# Reshaping a nanobody interface on EngB

The target is the GTP-binding protein EngB from Similichlamydia.

Target sequence: MYNLSSLFGEIRKVCDTLSPLEDERLTRHLKKPKIVLLGRSNVGKSTLLNRLCGQQLVRSSKTPGSSQAFSVFTLGHSTLLIDTPGYGFTKAPLKQKEKWTRAWNRYLDTDDPTRIFLLLIDSKVGPKEQDLASLHWLQAKQIPFLLALTKCDRSTQRERKQWDTIWLSLDIPKASILPCSIKDASSWKRLRQAIGQTLSEVLHATH

Starting nanobody, numbered sequentially along the chain: DVQLQASGGGSVQAGGSLRLSCVASQNVLDFLQVGWYRQVPGSQRERVALIEDGDAYYAGSVEGRFTISRDNAKNSIYLQMNNLKPEDSAVYYCRAKKYAQYWGQGTQVTVSS

Co-folded model of the target and the binder:
Amino acid sequence: MYNLSSLFGEIRKVCDTLSPLEDERLTRHLKKPKIVLLGRSNVGKSTLLNRLCGQQLVRSSKTPGSSQAFSVFTLGHSTLLIDTPGYGFTKAPLKQKEKWTRAWNRYLDTDDPTRIFLLLIDSKVGPKEQDLASLHWLQAKQIPFLLALTKCDRSTQRERKQWDTIWLSLDIPKASILPCSIKDASSWKRLRQAIGQTLSEVLHATH
Amino acid sequence: DVQLQASGGGSVQAGGSLRLSCVASQNVLDFLQVGWYRQVPGSQRERVALIEDGDAYYAGSVEGRFTISRDNAKNSIYLQMNNLKPEDSAVYYCRAKKYAQYWGQGTQVTVSS
């Protein structure tokens, strides 16, 4: 059972790795619940991280995932946060991209019942082909996930509503779709609550 | 630990009716979505009917013939299937979803000409 006040605390980097389930630096953390971040480059991951850790501001001079690897952090004392490289355009060398793809596929092939995904989608741009592929994959694997609709301060309700038929066609509950706005502090509280509820449900199911 | 138990399938002639039932091990109001899906061998499981926030949604092929409902006092989800057609033959699965999803074991519906 998750205590929301202890879930979202200080964020501290542990490592960058291609093997988050096998890396020796993570051995003592392997049983911790994990929040895996997905999204296109520049979707707003840095802003989301700073807002989720409201007790202490996360100050980063770099976008997570610029090294084409998993970036693993502790979040508070009980949870791992795993950031992935933004998909889409990147200037990384081809061999780095190939290593990432192999590492990502290995991660996907290994069952981990303690992980949930948080997929970030720009609320005005909406879901693109890679976002939809990720959603189909998560559903096929029956992995719990939440959608964070980012940059809602830059979109209207009408613009966001145009995506509702897509969410419904994918059987995504409205409560799993969390609009996020830097102009609406309660939006971040609702996102934190949804993450905590999802982690609590996953841990109860796995015992 | 959420469990769903589906029942009510069987064989019926075209034009007939069946009522499927799904009993949940916890209060059905605790779920964000409840629904019925069906699958024929070799095909993907497809949505038949879904309830979210009191609104019901149906596949076009069953709209007007099928009715999804729930009985919160009995922790149950129902699918009333009227005017059945041979193409409705499938295994029917109930589904309930909070942030994770849960499936019933399935119940066979067979509609003969």

None of these binders has been made or assayed, so every structure and binding effect is a prediction.

## CDR3 and CDR2

The first design is K98E + Y99I, in CDR3. K98 lies against the target's E201, while Y99 contacts target residues L146, Q197 and T198, with hydrogen bonds to Q197 and, through its backbone, to E201. Once both changes are in the sequence, predicted affinity is far lower, and the starting nanobody remains the incumbent. No reliable binding geometry emerges. Charge repulsion from E201 and loss of the tyrosine are both plausible causes, but the pair cannot be separated.

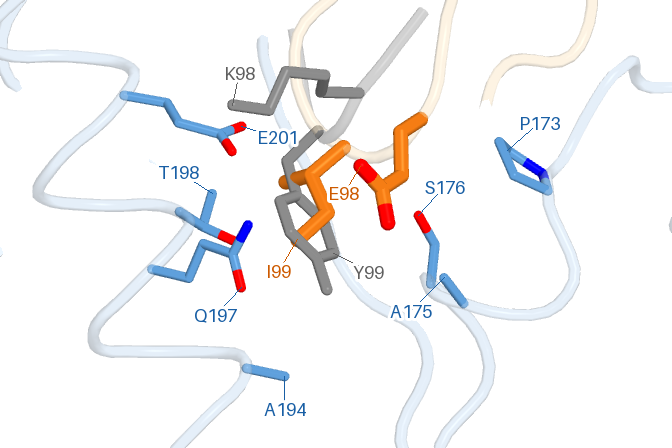
K98E + Y99I near target Q197, T198 and E201, with old side chains gray, new ones orange and target residues blue. Throughout, dashed lines are the polar contacts of just the one model drawn; a bond that most other predictions lack is treated as absent in the text.

D53G removes a CDR2 side chain that only grazes the target's K174. Carrying it, the nanobody is expected to bind about as well as the incumbent, which stays. Glycine makes no lasting contact, so the aspartate seems to contribute little.

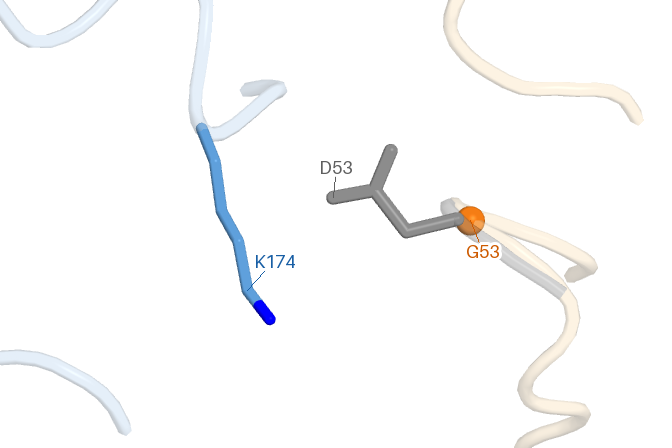
D53G beside target K174.

## Around the target's P173

In L32I + L50F, the CDR1 leucine at 32 rests on target P173 and A175, while the CDR2 leucine at 50 just reaches target L168 and D171. Introduced together, the changes severely compromise predicted affinity and are dropped. The nanobody can no longer be placed with confidence. A β-branched residue at 32 or a bulky ring at 50 might disturb the fit.

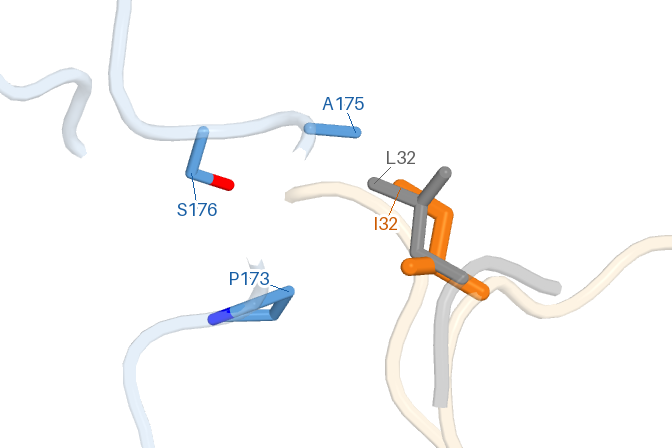
L32I with target P173, A175 and S176.

Q33R replaces the neighboring glutamine, which also leans on the target's P173. For modelled binding it is highly detrimental, and Q33 stays. The complex is too uncertain to read contacts from, though a long, charged side chain may be a poor match for the nonpolar proline ring.

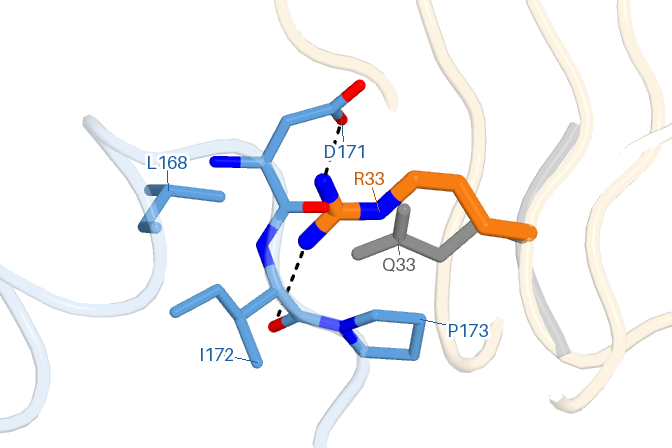
Q33R among target L168, D171, I172 and P173.

## Facing the target's E201 and L168

Y102F takes the hydroxyl off a CDR3 tyrosine that hydrogen-bonds to target E201. Against the incumbent, the computed outcome is a large loss, and the change is discarded. Phenylalanine holds no stable contact with the target. Since the ring is retained, the hydroxyl's bond to the glutamate is probably what matters.

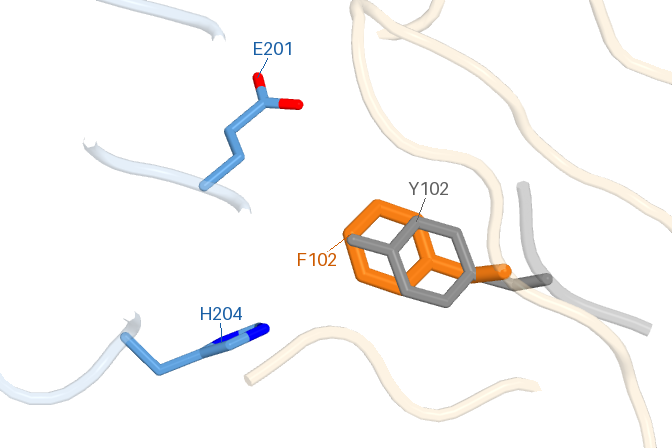
Y102F near target E201 and H204.

Y57H + Y102K alters the same tyrosine along with one in CDR2 that sits against target L168. With both in place, affinity is predicted to be lower, so neither is kept. H57 still meets L168, but K102 does not engage the target. The rest of CDR3 shifts too: Y99 and A100 lose their backbone hydrogen bonds to target E201, Y99 trades contact with target L146 for contact with E201, and A100 picks up target P144. That rearrangement may explain the loss, though this design alone cannot assign it to either change.

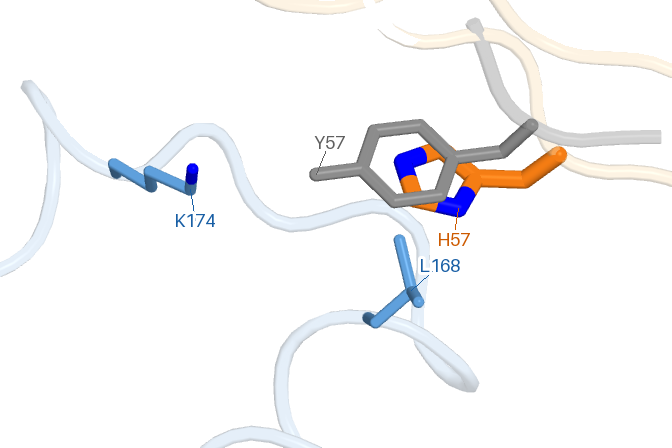
Y57H with target L168 and K174.

A100L enlarges a CDR3 residue whose only interaction is a backbone hydrogen bond to target E201. Carrying it, the nanobody is predicted to bind more strongly, and it becomes the incumbent. Leucine keeps the backbone bond and settles against target P144, E201 and V202. The likely benefit is burial of nonpolar surface on the proline and valine, which alanine is too short to cover.

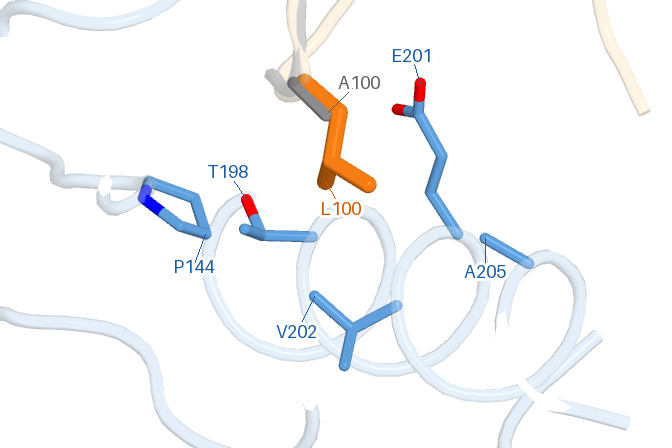
A100L among target P144, T198, E201, V202 and A205.

Next comes D53G + K98R. In the new incumbent, D53 forms a salt bridge with target K174, and K98 still lies along target E201. Together the changes leave predicted affinity about where it was, and they are not carried forward. G53 gives up its salt bridge while R98 gains one to E201. The effects could cancel, or both could simply be small.

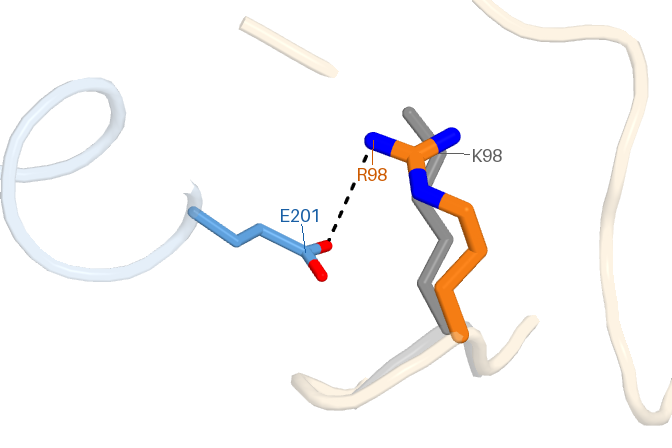
The K98R change of D53G + K98R, beside target E201.

K98R alone then isolates the swap of that lysine next to E201. For predicted binding it is neutral, and the lysine stays. Arginine touches E201 here without forming the salt bridge. Since the bridge comes and goes with no clear effect on the outcome, it is probably worth little.

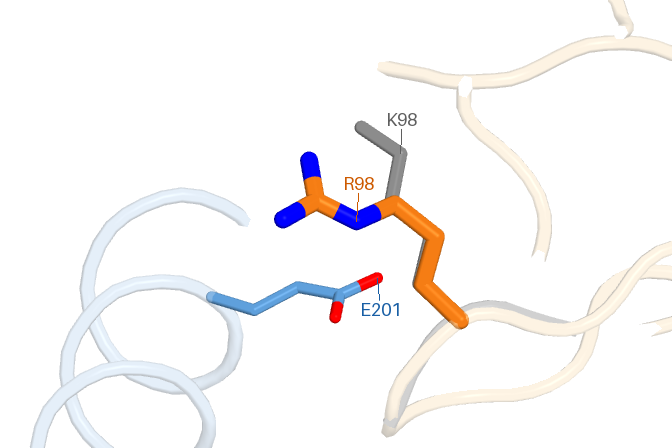
K98R beside target E201.

## The target's D171 and L168

R95H shortens a CDR3 arginine that makes only glancing contact with target D171. Compared with the incumbent, the predicted outcome is a loss, so R95 is retained. Histidine has no persistent target contact, although the binder's K97 gains a hydrogen bond to the backbone of D171. These contacts do not readily explain the result. Perhaps arginine's positive charge helps near the aspartate, or its side chain supports the loop.

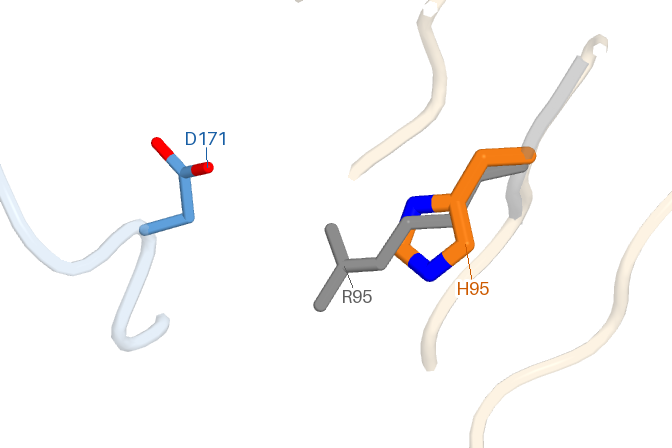
R95H near target D171.

Y57V puts a small, branched side chain in place of the ring lying on target L168. Once it is in the sequence, computed affinity is essentially unchanged, and the incumbent stands. Valine still reaches L168, which suggests that modest nonpolar contact is enough here.

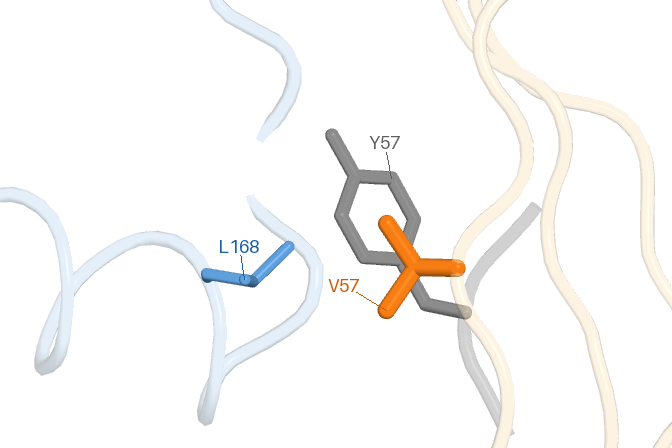
Y57V beside target L168.

## CDR3 along the target's C-terminal helix

Y102K, now on its own, replaces the tyrosine that hydrogen-bonds to target E201. This design is expected to be a weaker binder than the incumbent and is set aside. Lysine again finds no steady partner, despite the acid nearby. An opposite charge on a flexible chain apparently cannot stand in for a well-placed hydroxyl.

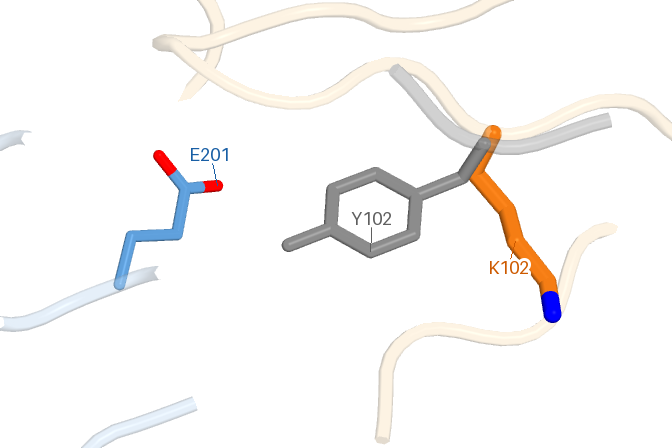
Y102K near target E201.

Y102M exchanges the same hydrogen-bonding tyrosine for a flexible, nonpolar residue. In the model, affinity is badly compromised, and Y102 stays. Methionine also fails to hold on to the target. Phenylalanine, lysine and methionine all forfeit the bond to E201, making that the likely common cause, though the contacts do not say why lysine costs less.

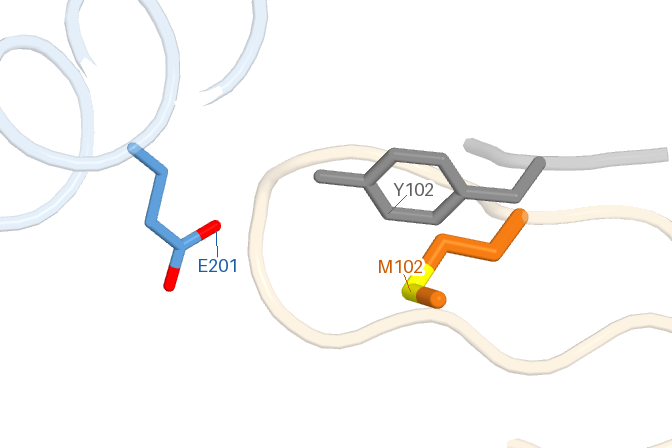
Y102M near target E201.

L100Q puts a polar amide where leucine covers target P144, E201 and V202. For predicted binding the change is detrimental, and leucine is kept. Glutamine touches the same residues, preserves the backbone hydrogen bond and even adds a bond to the backbone of E201. Presumably that addition does not repay the cost of stripping water from an amide on a largely nonpolar patch.

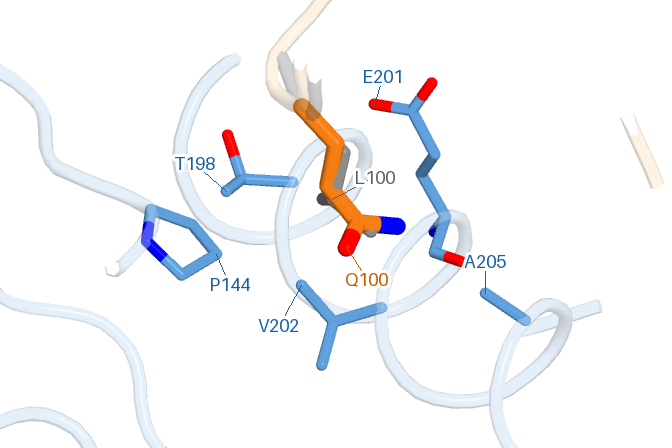
L100Q among target P144, T198, E201, V202 and A205.

## The rim of the interface

A56L + Q101E changes a CDR2 alanine with no regular target contact and a CDR3 glutamine that brushes target Q139 and Q142. Relative to the incumbent, the computed outcome is a gain, and both changes are carried forward. L56 remains off the target, E101 only skims Q142, and the binder's D53 loses its salt bridge to target K174. The contacts offer no explanation for the gain. An effect on loop shape or overall charge is possible, but neither change can be credited individually.

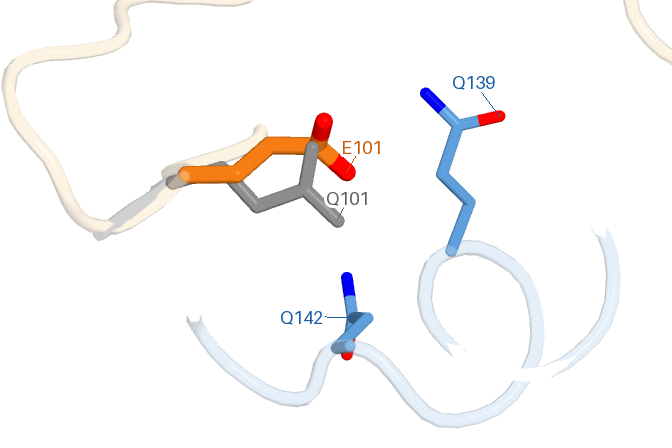
Q101E near target Q139 and Q142.

## CDR1 and CDR3

L32F introduces an aromatic ring where leucine meets target P173 and A175. With it in the sequence, predicted affinity is higher, and this design takes over as the incumbent. Phenylalanine has the same partners, so the gain probably comes from a better fit, as flat aromatic faces often stack well on proline rings. The earlier isoleucine offered no such face, although its effect is confounded with that of L50F.

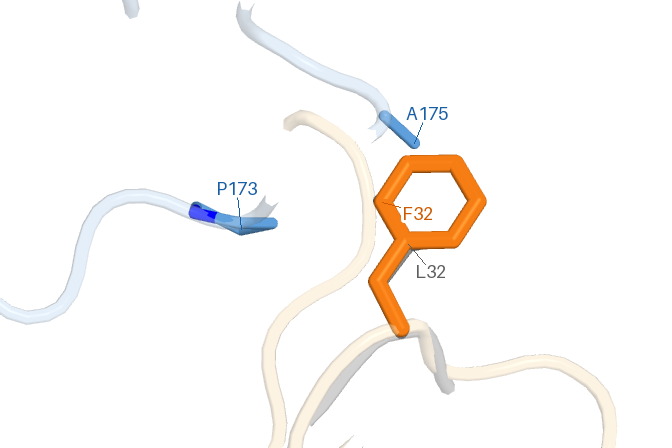
L32F with target P173 and A175.

L100P replaces the leucine that lies on target P144, E201 and V202 and hydrogen-bonds to E201 through its backbone. Carrying proline, the nanobody is predicted to bind far more weakly, and the change is rejected. P100 retains only a packing contact with E201. The hydrogen bonds to E201 from the binder's Y99 backbone and from Y102 also vanish, and a new salt bridge from K98 does not make up for them. Proline has no amide hydrogen and restricts the backbone, so it probably pulls this stretch of CDR3 out of position while also uncovering the nonpolar patch.

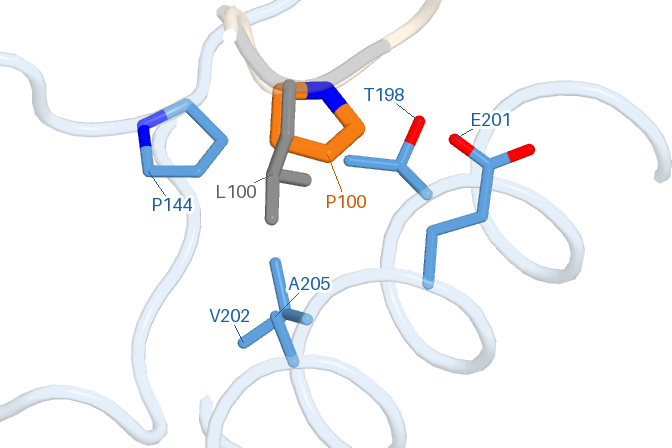
L100P among target P144, T198, E201, V202 and A205.

## The interface as a whole

The best design carries L32F + A56L + A100L + Q101E. It is predicted to bind far better than the starting nanobody, with a confidently modelled interface.

Final sequence: DVQLQASGGGSVQAGGSLRLSCVASQNVLDFFQVGWYRQVPGSQRERVALIEDGDLYYAGSVEGRFTISRDNAKNSIYLQMNNLKPEDSAVYYCRAKKYLEYWGQGTQVTVSS

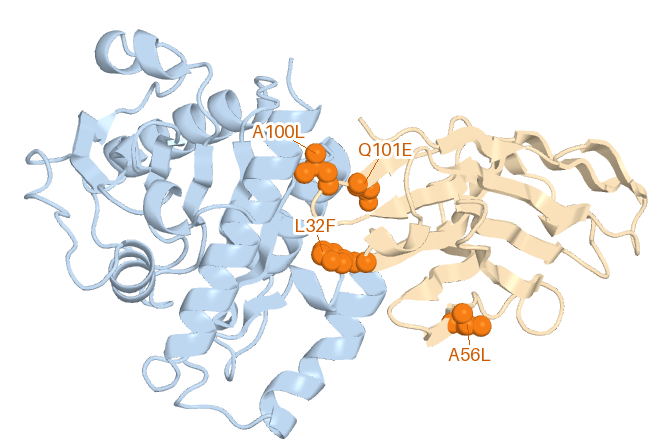
The final complex, with the target pale blue, the binder pale orange and side chains that differ from the start as orange spheres.

The predictions favor a binder whose CDR3 is organized around the target's E201, with backbone hydrogen bonds from positions 99 and 100 and a tyrosine hydroxyl at 102. Position 100 does best with a nonpolar side chain, leucine among those tried, that reaches target P144 and V202. Y99 spreads across target L146, A194, Q197 and T198, although it is never changed alone.

Around the target's P173, the predictions favor phenylalanine at binder position 32 and glutamine over arginine at 33. Near target D171 they favor arginine at 95, which hydrogen-bonds to that residue's backbone in the final model. The binder's framework residues Y37 and R47 also engage D171, but their importance is untested. There is more latitude at binder positions 53, 57 and 98, which accept glycine, valine and arginine respectively, while L56 and E101 are supported only as a pair.

The changes to avoid, by these predictions, are proline or a polar amide at 100, loss of the tyrosine at 102, arginine at 33, histidine at 95, and the combinations K98E + Y99I and L32I + L50F. The modelled target responds best to fuller nonpolar packing that leaves the hydrogen bonds to E201 intact.